Designing a minibinder against a winged helix-turn-helix regulator

The target is a winged helix-turn-helix transcriptional regulator from Rhizobium leguminosarum.

Target sequence: MSRASSLADRLARLVQAGVLRKVPFNAGERFEYRFTEIGLDLYKPMLVMMAWGDRWLSDGKPTMRLRHKACGQDFSAIVVCSECKKPISSKDTDYILRYPFDL

Starting binder sequence: MDKFERLFQEALDRIEELAERVGLDEETRIILKVAAANIIQFARYMEEHPDEADSPKGKIAKFMYDWSSDFYNSVMEEIEQ

Structure prediction before any mutation:
Amino acid sequence: MSRASSLADRLARLVQAGVLRKVPFNAGERFEYRFTEIGLDLYKPMLVMMAWGDRWLSDGKPTMRLRHKACGQDFSAIVVCSECKKPISSKDTDYILRYPFDL
Amino acid sequence: MDKFERLFQEALDRIEELAERVGLDEETRIILKVAAANIIQFARYMEEHPDEADSPKGKIAKFMYDWSSDFYNSVMEEIEQ
Repeated sequence: MSRASSLADRLARLVQAGVLRKVPFNAGERFEYRFTEIGLDLYKPMLVMMAWGDRWLSDGKPTMRLRHKACGQDFSAIVVCSECKKPISSKDTDYILRYPFDL
Repeated sequence: MDKFERLFQEALDRIEELAERVGLDEETRIILKVAAANIIQFARYMEEHPDEADSPKGKIAKFMYDWSSDFYNSVMEEIEQ
């Protein structure tokens, strides 16, 4: 079994296991599909993939522009520190170990 | 309209047709459309730059294409069950 095939199998199992749920809609008249909370969070990694492609694959024309409804602007995803909200990079990153040998 | 613009429009139409048939909320529709846009973006790059297939950019584009395609197809298959 190839490693690519193993990855595809894992993604399919995640989708089948709980990325989507059926919810009652219109007073139970029919069902609607929704992403679960775990599934909704896959939106963010996909936006980062889009931003990477927009930046590095520049002679490929953009396929889709996204508009942020709250501010009315077209946008791309950026990654910021959860604590100070400033952009991050690997050069600005230290790490700690959560195992016993690093207290 | 070039090939990839047409393929993207076809994906958008399929998502909206599915949404009408089985009931998808706005968040689900946009997530699927973003996945489709990524599939098209990476497919276009790979077709237009076959000489980059073994470069870092080309290999990353292939990886992201495969991921996006597997995710999209798995979600569409689950919805259509």

Every structure here, and every gain, loss or lack of change in affinity, is a computational estimate and not a measurement.

The first candidate mutates the binder with T28A and F71D. Thr28 rests on target Phe35, while Phe71 lies against the target's Phe35, Leu42 and Met46. Predicted affinity decreases, and the starting design remains the incumbent, the best so far. Ala28 still meets Phe35, but Asp71 only grazes target Arg10, and the pose shifts. Replacing an aromatic ring with a charge beside a nonpolar patch is the likely cost.

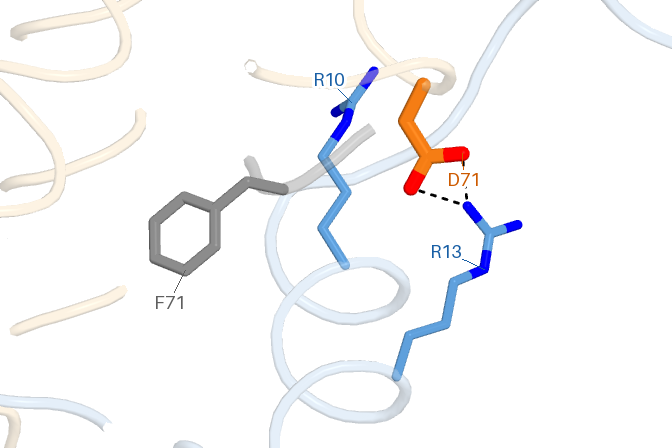
F71D near target Arg10 and Arg13, with the old binder laid onto the new pose, the old side chain gray, the new one orange and target residues blue. These views use one predicted model apiece and draw its polar contacts as dashes; the text goes by what most predictions agree on, which may be fewer bonds.

Next come I31V and A37S. Binder Ile31 touches the target's Phe35, Leu40, Tyr43 and Met46, and Ala37 touches its Thr63 and Met64. The pair is predicted to be tolerated, and the incumbent stays. Val31 keeps Phe35 and Tyr43, and Ser37 keeps Met64, so the contacts given up seem dispensable.

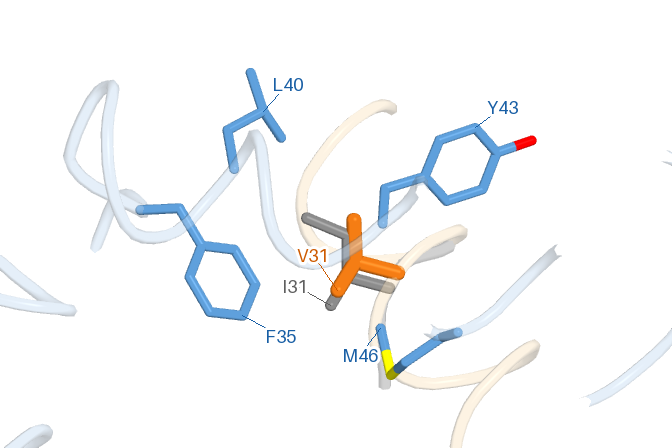
I31V with target Phe35, Leu40, Tyr43 and Met46.

K57Q and E78Q each remove a charge from the binder's third helix. Lys57 lies along target Trp56 and Leu57 and hydrogen bonds to the Trp56 backbone; Glu78 contacts target Val15 and Leu20 and bonds to the Gln16 backbone. This candidate is computed to be unfavorable for binding and is dropped. Gln57 retains only Leu57, and Gln78 meets target Leu20 and Tyr33. Both hydrogen bonds disappear, and losing the hold on Trp56 may contribute.

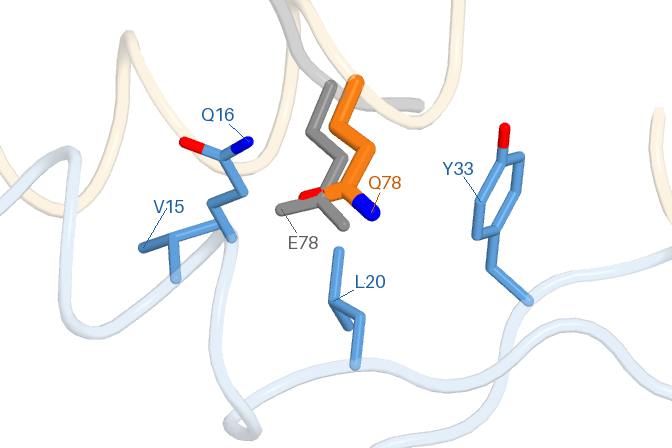
E78Q with target Val15, Gln16, Leu20 and Tyr33.

I31V returns, now with Y45W. Binder Ile31 sits on the nonpolar patch around target Phe35, and Tyr45 leans on target Leu57. Predicted affinity holds steady, so neither is adopted. Val31 again keeps Phe35 and Tyr43, and Trp45 finds only Leu57. The bond from binder Glu78 to target Gln16 also lapses, suggesting that it matters little.

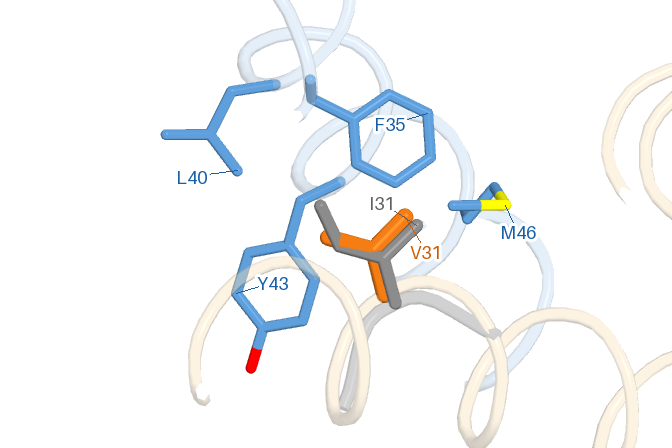
I31V beside target Phe35, Leu40, Tyr43 and Met46.

Another candidate joins F63W to E78A. Binder Phe63 just brushes target Leu7, while Glu78 engages target Val15, Gln16 and Leu20. These mutations are predicted to be tolerated, leaving the incumbent in place. Trp63 has no stable partner, and Ala78 settles against target Leu11 and Tyr33. Binder residues 22 to 24 lose Tyr33, so gains and losses may cancel.

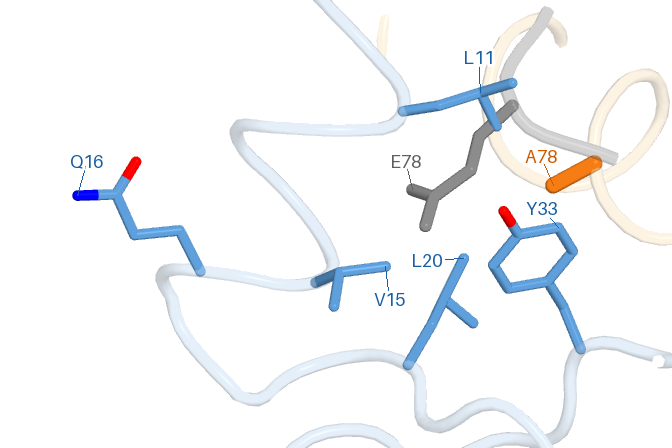
E78A with target Leu11, Val15, Gln16, Leu20 and Tyr33.

Consider I40L with A61Y. Binder Ile40 contacts target Thr63, and Ala61 hardly reaches target Trp52 and Leu57. Predicted affinity falls, and the pair is discarded. Tyr61 now presses on both of those residues, but Leu40 loses Thr63. That loss, or crowding by the large ring, could outweigh the added contact.

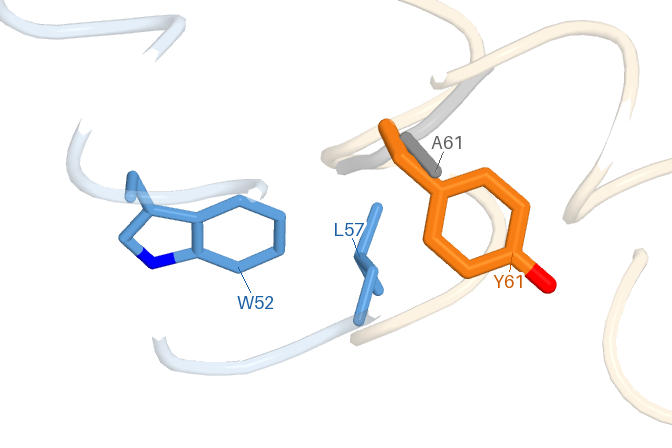
A61Y with target Trp52 and Leu57.

Q41L and M64F follow. Binder Gln41 sits over target Gly53 and hydrogen bonds to the backbone of target Asp54, while binder Met64 touches target Met49 and Trp52. Predicted affinity increases, and this becomes the incumbent. Leu41 gives up the bond but spans the target's Met50, Gly53 and Leu57; Phe64 keeps the methionine's partners. Better burial of this nonpolar helix face is a plausible reason, though the credit cannot be divided.

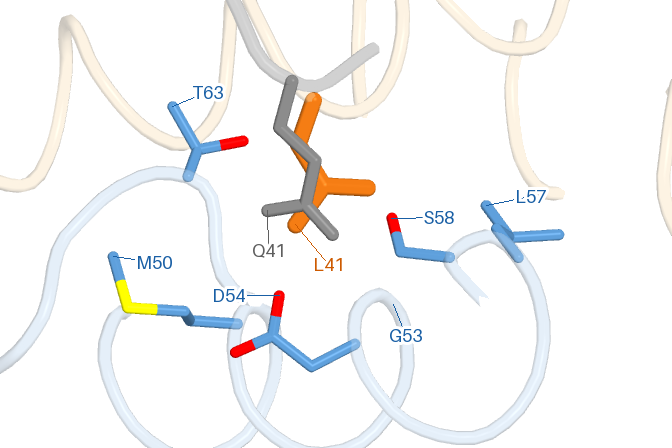
Q41L with target Met50, Gly53, Asp54, Leu57, Ser58 and Thr63.

On that background, I30V and F42M alter the binder's second helix. Ile30 contacts target Tyr43, and Phe42 contacts target Met49 and Leu57. Predicted affinity is essentially unchanged, and neither is kept. Val30 holds Tyr43, while Met42 retains only Met49. New contacts from binder Asn38 to target Met49 and Met50 may compensate.

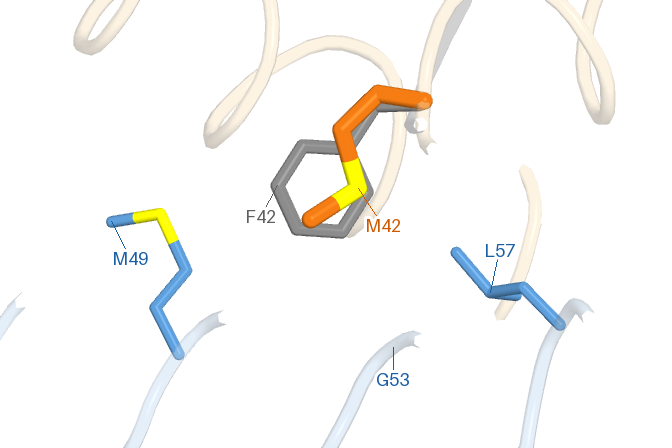
F42M with target Met49, Gly53 and Leu57.

G23M and S68F enlarge two small binder residues. Gly23 skims target Glu32 and Tyr33, and Ser68 skims target Met49. The computed effect on binding is neutral, so the incumbent stands. Met23 reaches the target's Phe25, Arg30 and Glu32, and Phe68 reaches its Met46 and Met49. However, binder Asn38 loses its hydrogen bond to the target Met46 backbone, one of several losses that may offset the additions.

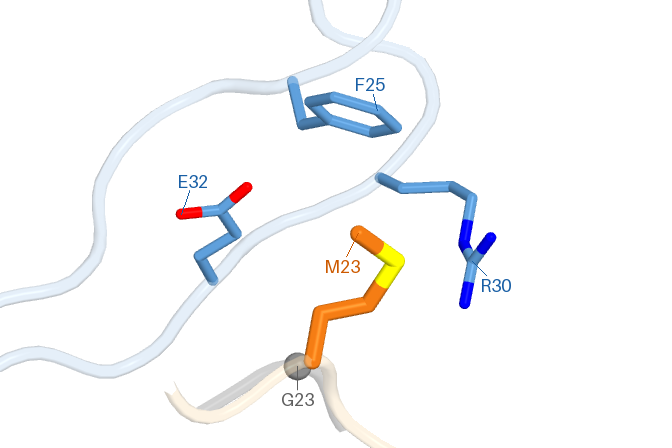
G23M with target Phe25, Arg30 and Glu32.

In the same binder loop as Gly23, L24M and D25R replace residues that lightly touch target Tyr33 and Arg34, respectively. Both together are predicted to be tolerated, but are not retained. Met24 makes no lasting contact, and Arg25 lies against Arg34 despite their like charges. Perhaps water screens the repulsion at this edge of the interface.

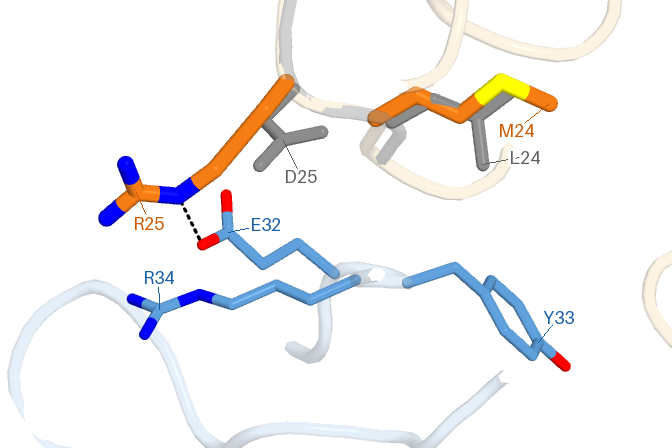
D25R and L24M with target Glu32, Tyr33 and Arg34.

Now T28S accompanies I31V. Binder Thr28 and Ile31 share target Phe35, with Ile31 also reaching target Leu40, Tyr43 and Met46. The combination is predicted to be advantageous and forms the new incumbent. Ser28 and Val31 both touch Phe35, and binder Leu32 joins them. Smaller side chains may let the helix seat more closely on that ring. I31V brought no gain with other partners, which points toward Ser28 or the pairing.

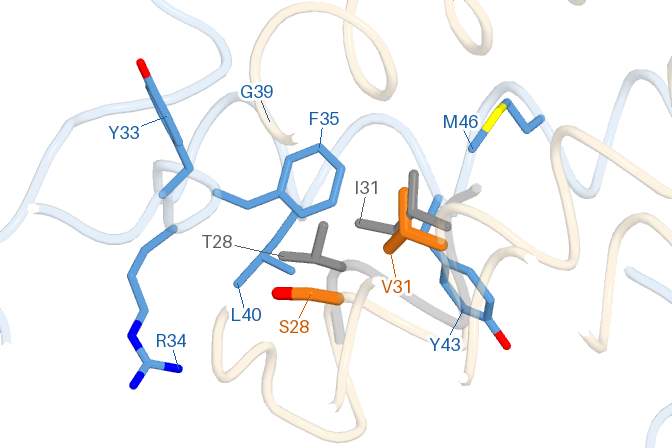
I31V and T28S with target Tyr33, Arg34, Phe35, Gly39, Leu40, Tyr43 and Met46.

The next candidate carries A37I and L41Y. Binder Ala37 touches target Met64, and Leu41 covers target Met50, Gly53 and Leu57. Predicted affinity decreases, so both are rejected. Ile37 adds Met50, while Tyr41 leaves Leu57 and hydrogen bonds to Gly53 and to target Asp54. Binder Val34 and Asn38 lose Met50, suggesting that the extra bulk displaces useful neighbors.

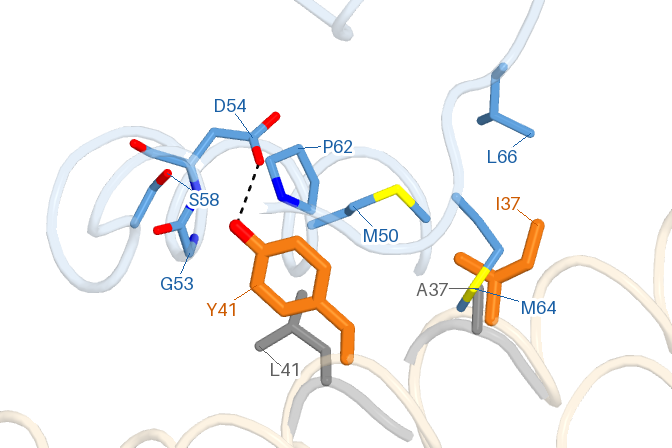
L41Y and A37I with target Met50, Gly53, Asp54, Ser58, Pro62, Met64 and Leu66.

N38T is tried with S74V. Binder Asn38 hydrogen bonds to the backbone of target Met46 and rests on target Met50; Ser74 touches target Val15. Predicted affinity falls sharply, and the incumbent is kept. Val74 gains the target's Leu7, Arg10, Leu11 and Leu14, but Thr38 scarcely reaches either methionine and the bond is gone. A short, branched residue may fit this central site poorly, although Val74 could share the blame.

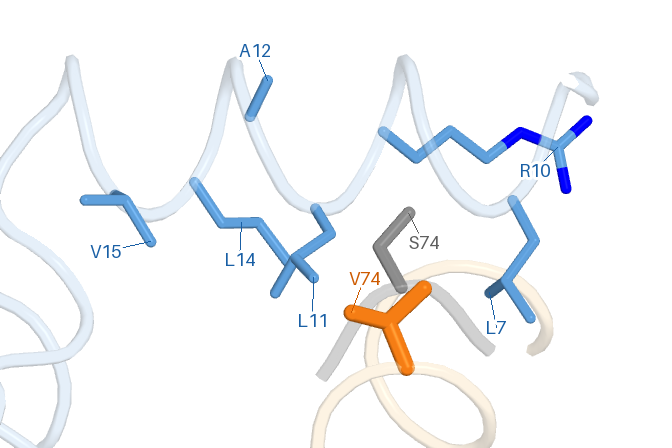
S74V with target Leu7, Arg10, Leu11, Ala12, Leu14 and Val15.

I30W and A61L change binder residues that here make only glancing contact, Ile30 with target Met64 and Ala61 with target Leu57. This pair is predicted to be severely damaging and is set aside. Both new side chains meet those partners more fully, yet binder Leu41 loses target Met50 and binder Trp67 loses target Met49. The contacts do not explain so large a drop, but both candidates that enlarge position 61 fare worse, hinting at limited room.

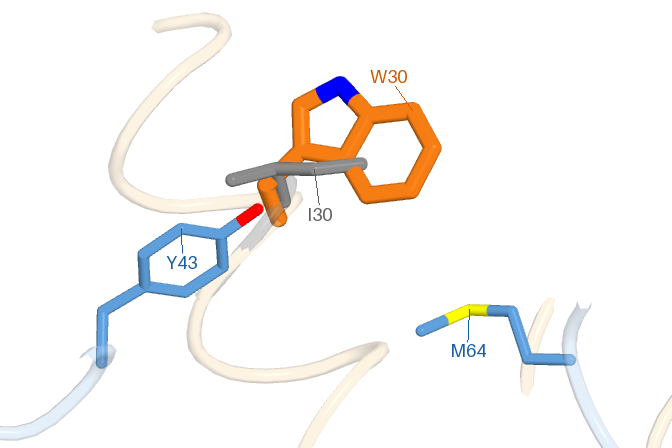
I30W with target Tyr43 and Met64.

Take F8R together with N38H. Binder Phe8 lies on target Thr63 and Met64, while Asn38 bonds to target Met46 and contacts target Met50. Binding is computed to be far less favorable, and neither carries forward. Arg8 barely meets Thr63. His38 preserves the backbone bond and touches the target's Met46, Met49 and Met50, so that bond alone is no guarantee. Losing the Phe8 ring, or a poor fit of histidine, may be responsible.

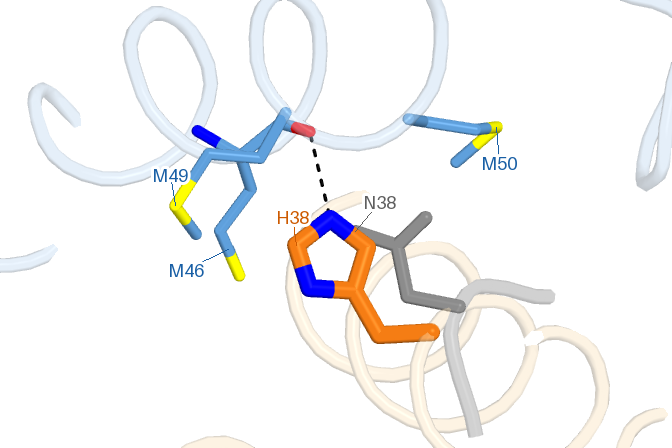
N38H with target Met46, Met49 and Met50.

V31Y and A35D lie one helical turn apart on the binder, where Val31 touches target Phe35 and Ala35 touches target Met46. Predicted affinity falls, leaving the incumbent unchanged. Tyr31 spreads from Phe35 to Met46 and bonds to the backbone of target Gly39, while Asp35 stays against Met46. Forcing a larger, charged residue onto that methionine may cost more than the tyrosine recovers.

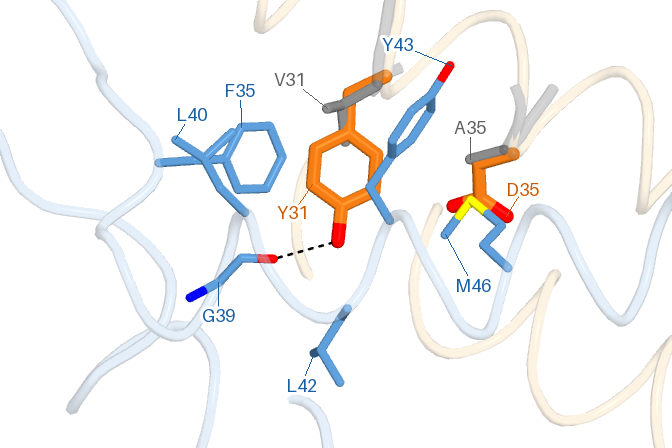
V31Y and A35D with target Phe35, Gly39, Leu40, Leu42, Tyr43 and Met46.

With L24A and A35F, the binder replaces Leu24, here against target Tyr33, and Ala35, against target Met46. The candidate is predicted to be damaging and goes no further. Ala24 loses its contact, while the new phenylalanine touches Met46 and adds target Leu42. Since both a charged and a nonpolar replacement at 35 accompany a decline, size may be the problem, though neither is tested alone.

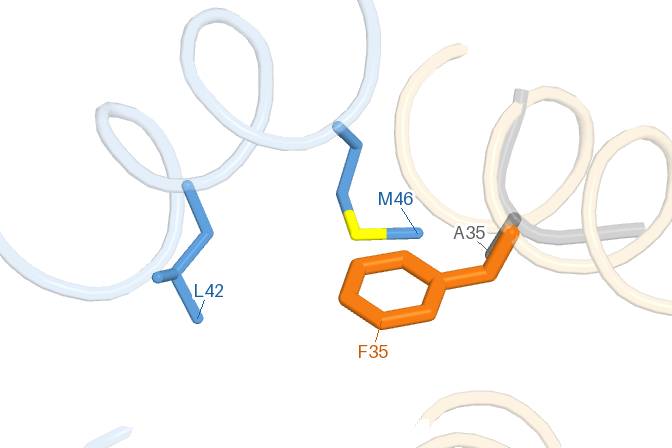
A35F with target Leu42 and Met46.

E78A reappears alongside V22K. Binder Glu78 now contacts target Leu20, and Val22 grazes target Glu32. Predicted affinity rises, making this the incumbent. Ala78 meets target Leu11 and Tyr33, and Lys22 takes over from binder Gly23 a hydrogen bond to target Arg34 involving the backbone. Binder Leu24 also reaches Arg34. Because E78A was neutral in its earlier setting, the gain may depend on this resettled loop or on the intervening mutations.

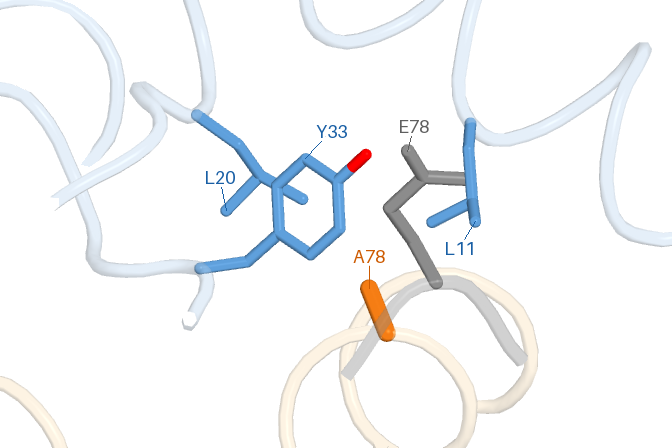
E78A with target Leu11, Leu20 and Tyr33.

V34M and L41R lengthen two side chains on the binder's second helix. Val34 contacts the target's Tyr43, Met46 and Leu47, and Leu41 its Met50, Gly53, Asp54 and Leu57. The change is computed to be unfavorable for affinity and is not adopted. Met34 adds Met50 and target Leu66. Arg41 leaves Met50 and bonds to the Leu57 backbone and to target Thr63. As with tyrosine, polar bonds may be a poor substitute for leucine's compact fit.

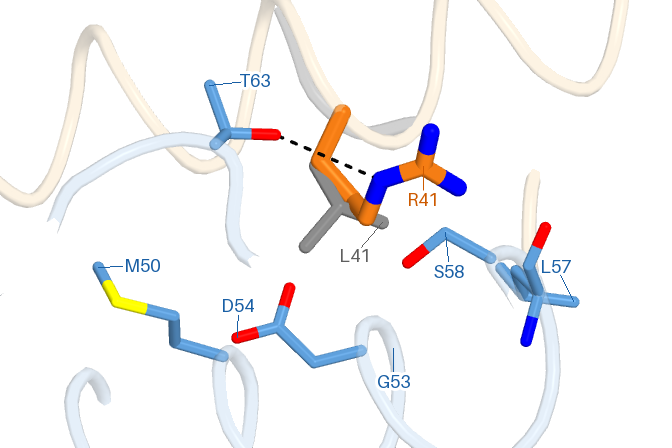
L41R with target Met50, Gly53, Asp54, Leu57, Ser58 and Thr63.

The best design overall carries V22K, T28S, I31V, Q41L, M64F and E78A. Its predicted affinity is far higher than that of the starting binder, and its interface is modelled with confidence.

Final binder sequence: MDKFERLFQEALDRIEELAERKGLDEESRIVLKVAAANIILFARYMEEHPDEADSPKGKIAKFFYDWSSDFYNSVMEAIEQ

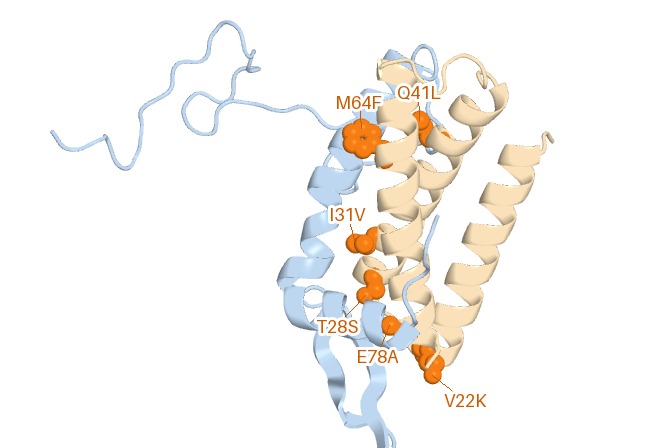
The final complex, with the target pale blue, the binder pale orange and side chains that differ from the start as orange spheres.

The predictions favor a mostly nonpolar interface carried by the binder's second and third helices, although paired mutations make each preference an inference. Target Phe35 is best met by small side chains at binder positions 28 and 31, with Leu32 and aromatic Phe71 alongside. The target's Met46, Met49, Met50, Trp52 and Leu57 suit the binder's hydrophobic Val34, Leu41, Phe42, Phe64 and Trp67. Among these, binder Asn38 supplies a hydrogen bond to the target Met46 backbone, and both candidates that replace it suffer large predicted losses.

Around the edges, the predictions favor keeping binder Phe8 on target Met64 and binder Lys57 by the target Trp56 backbone, with binder Lys22 near target Arg34 and a small Ala78 against target Leu11 and Tyr33. They argue against enlarging the binder's alanines at 35 and 61, placing a charge at 71, or putting a large polar residue at 41. Added contacts often come with lower predicted affinity, so the side chains to prefer are those that fit without displacing their neighbors.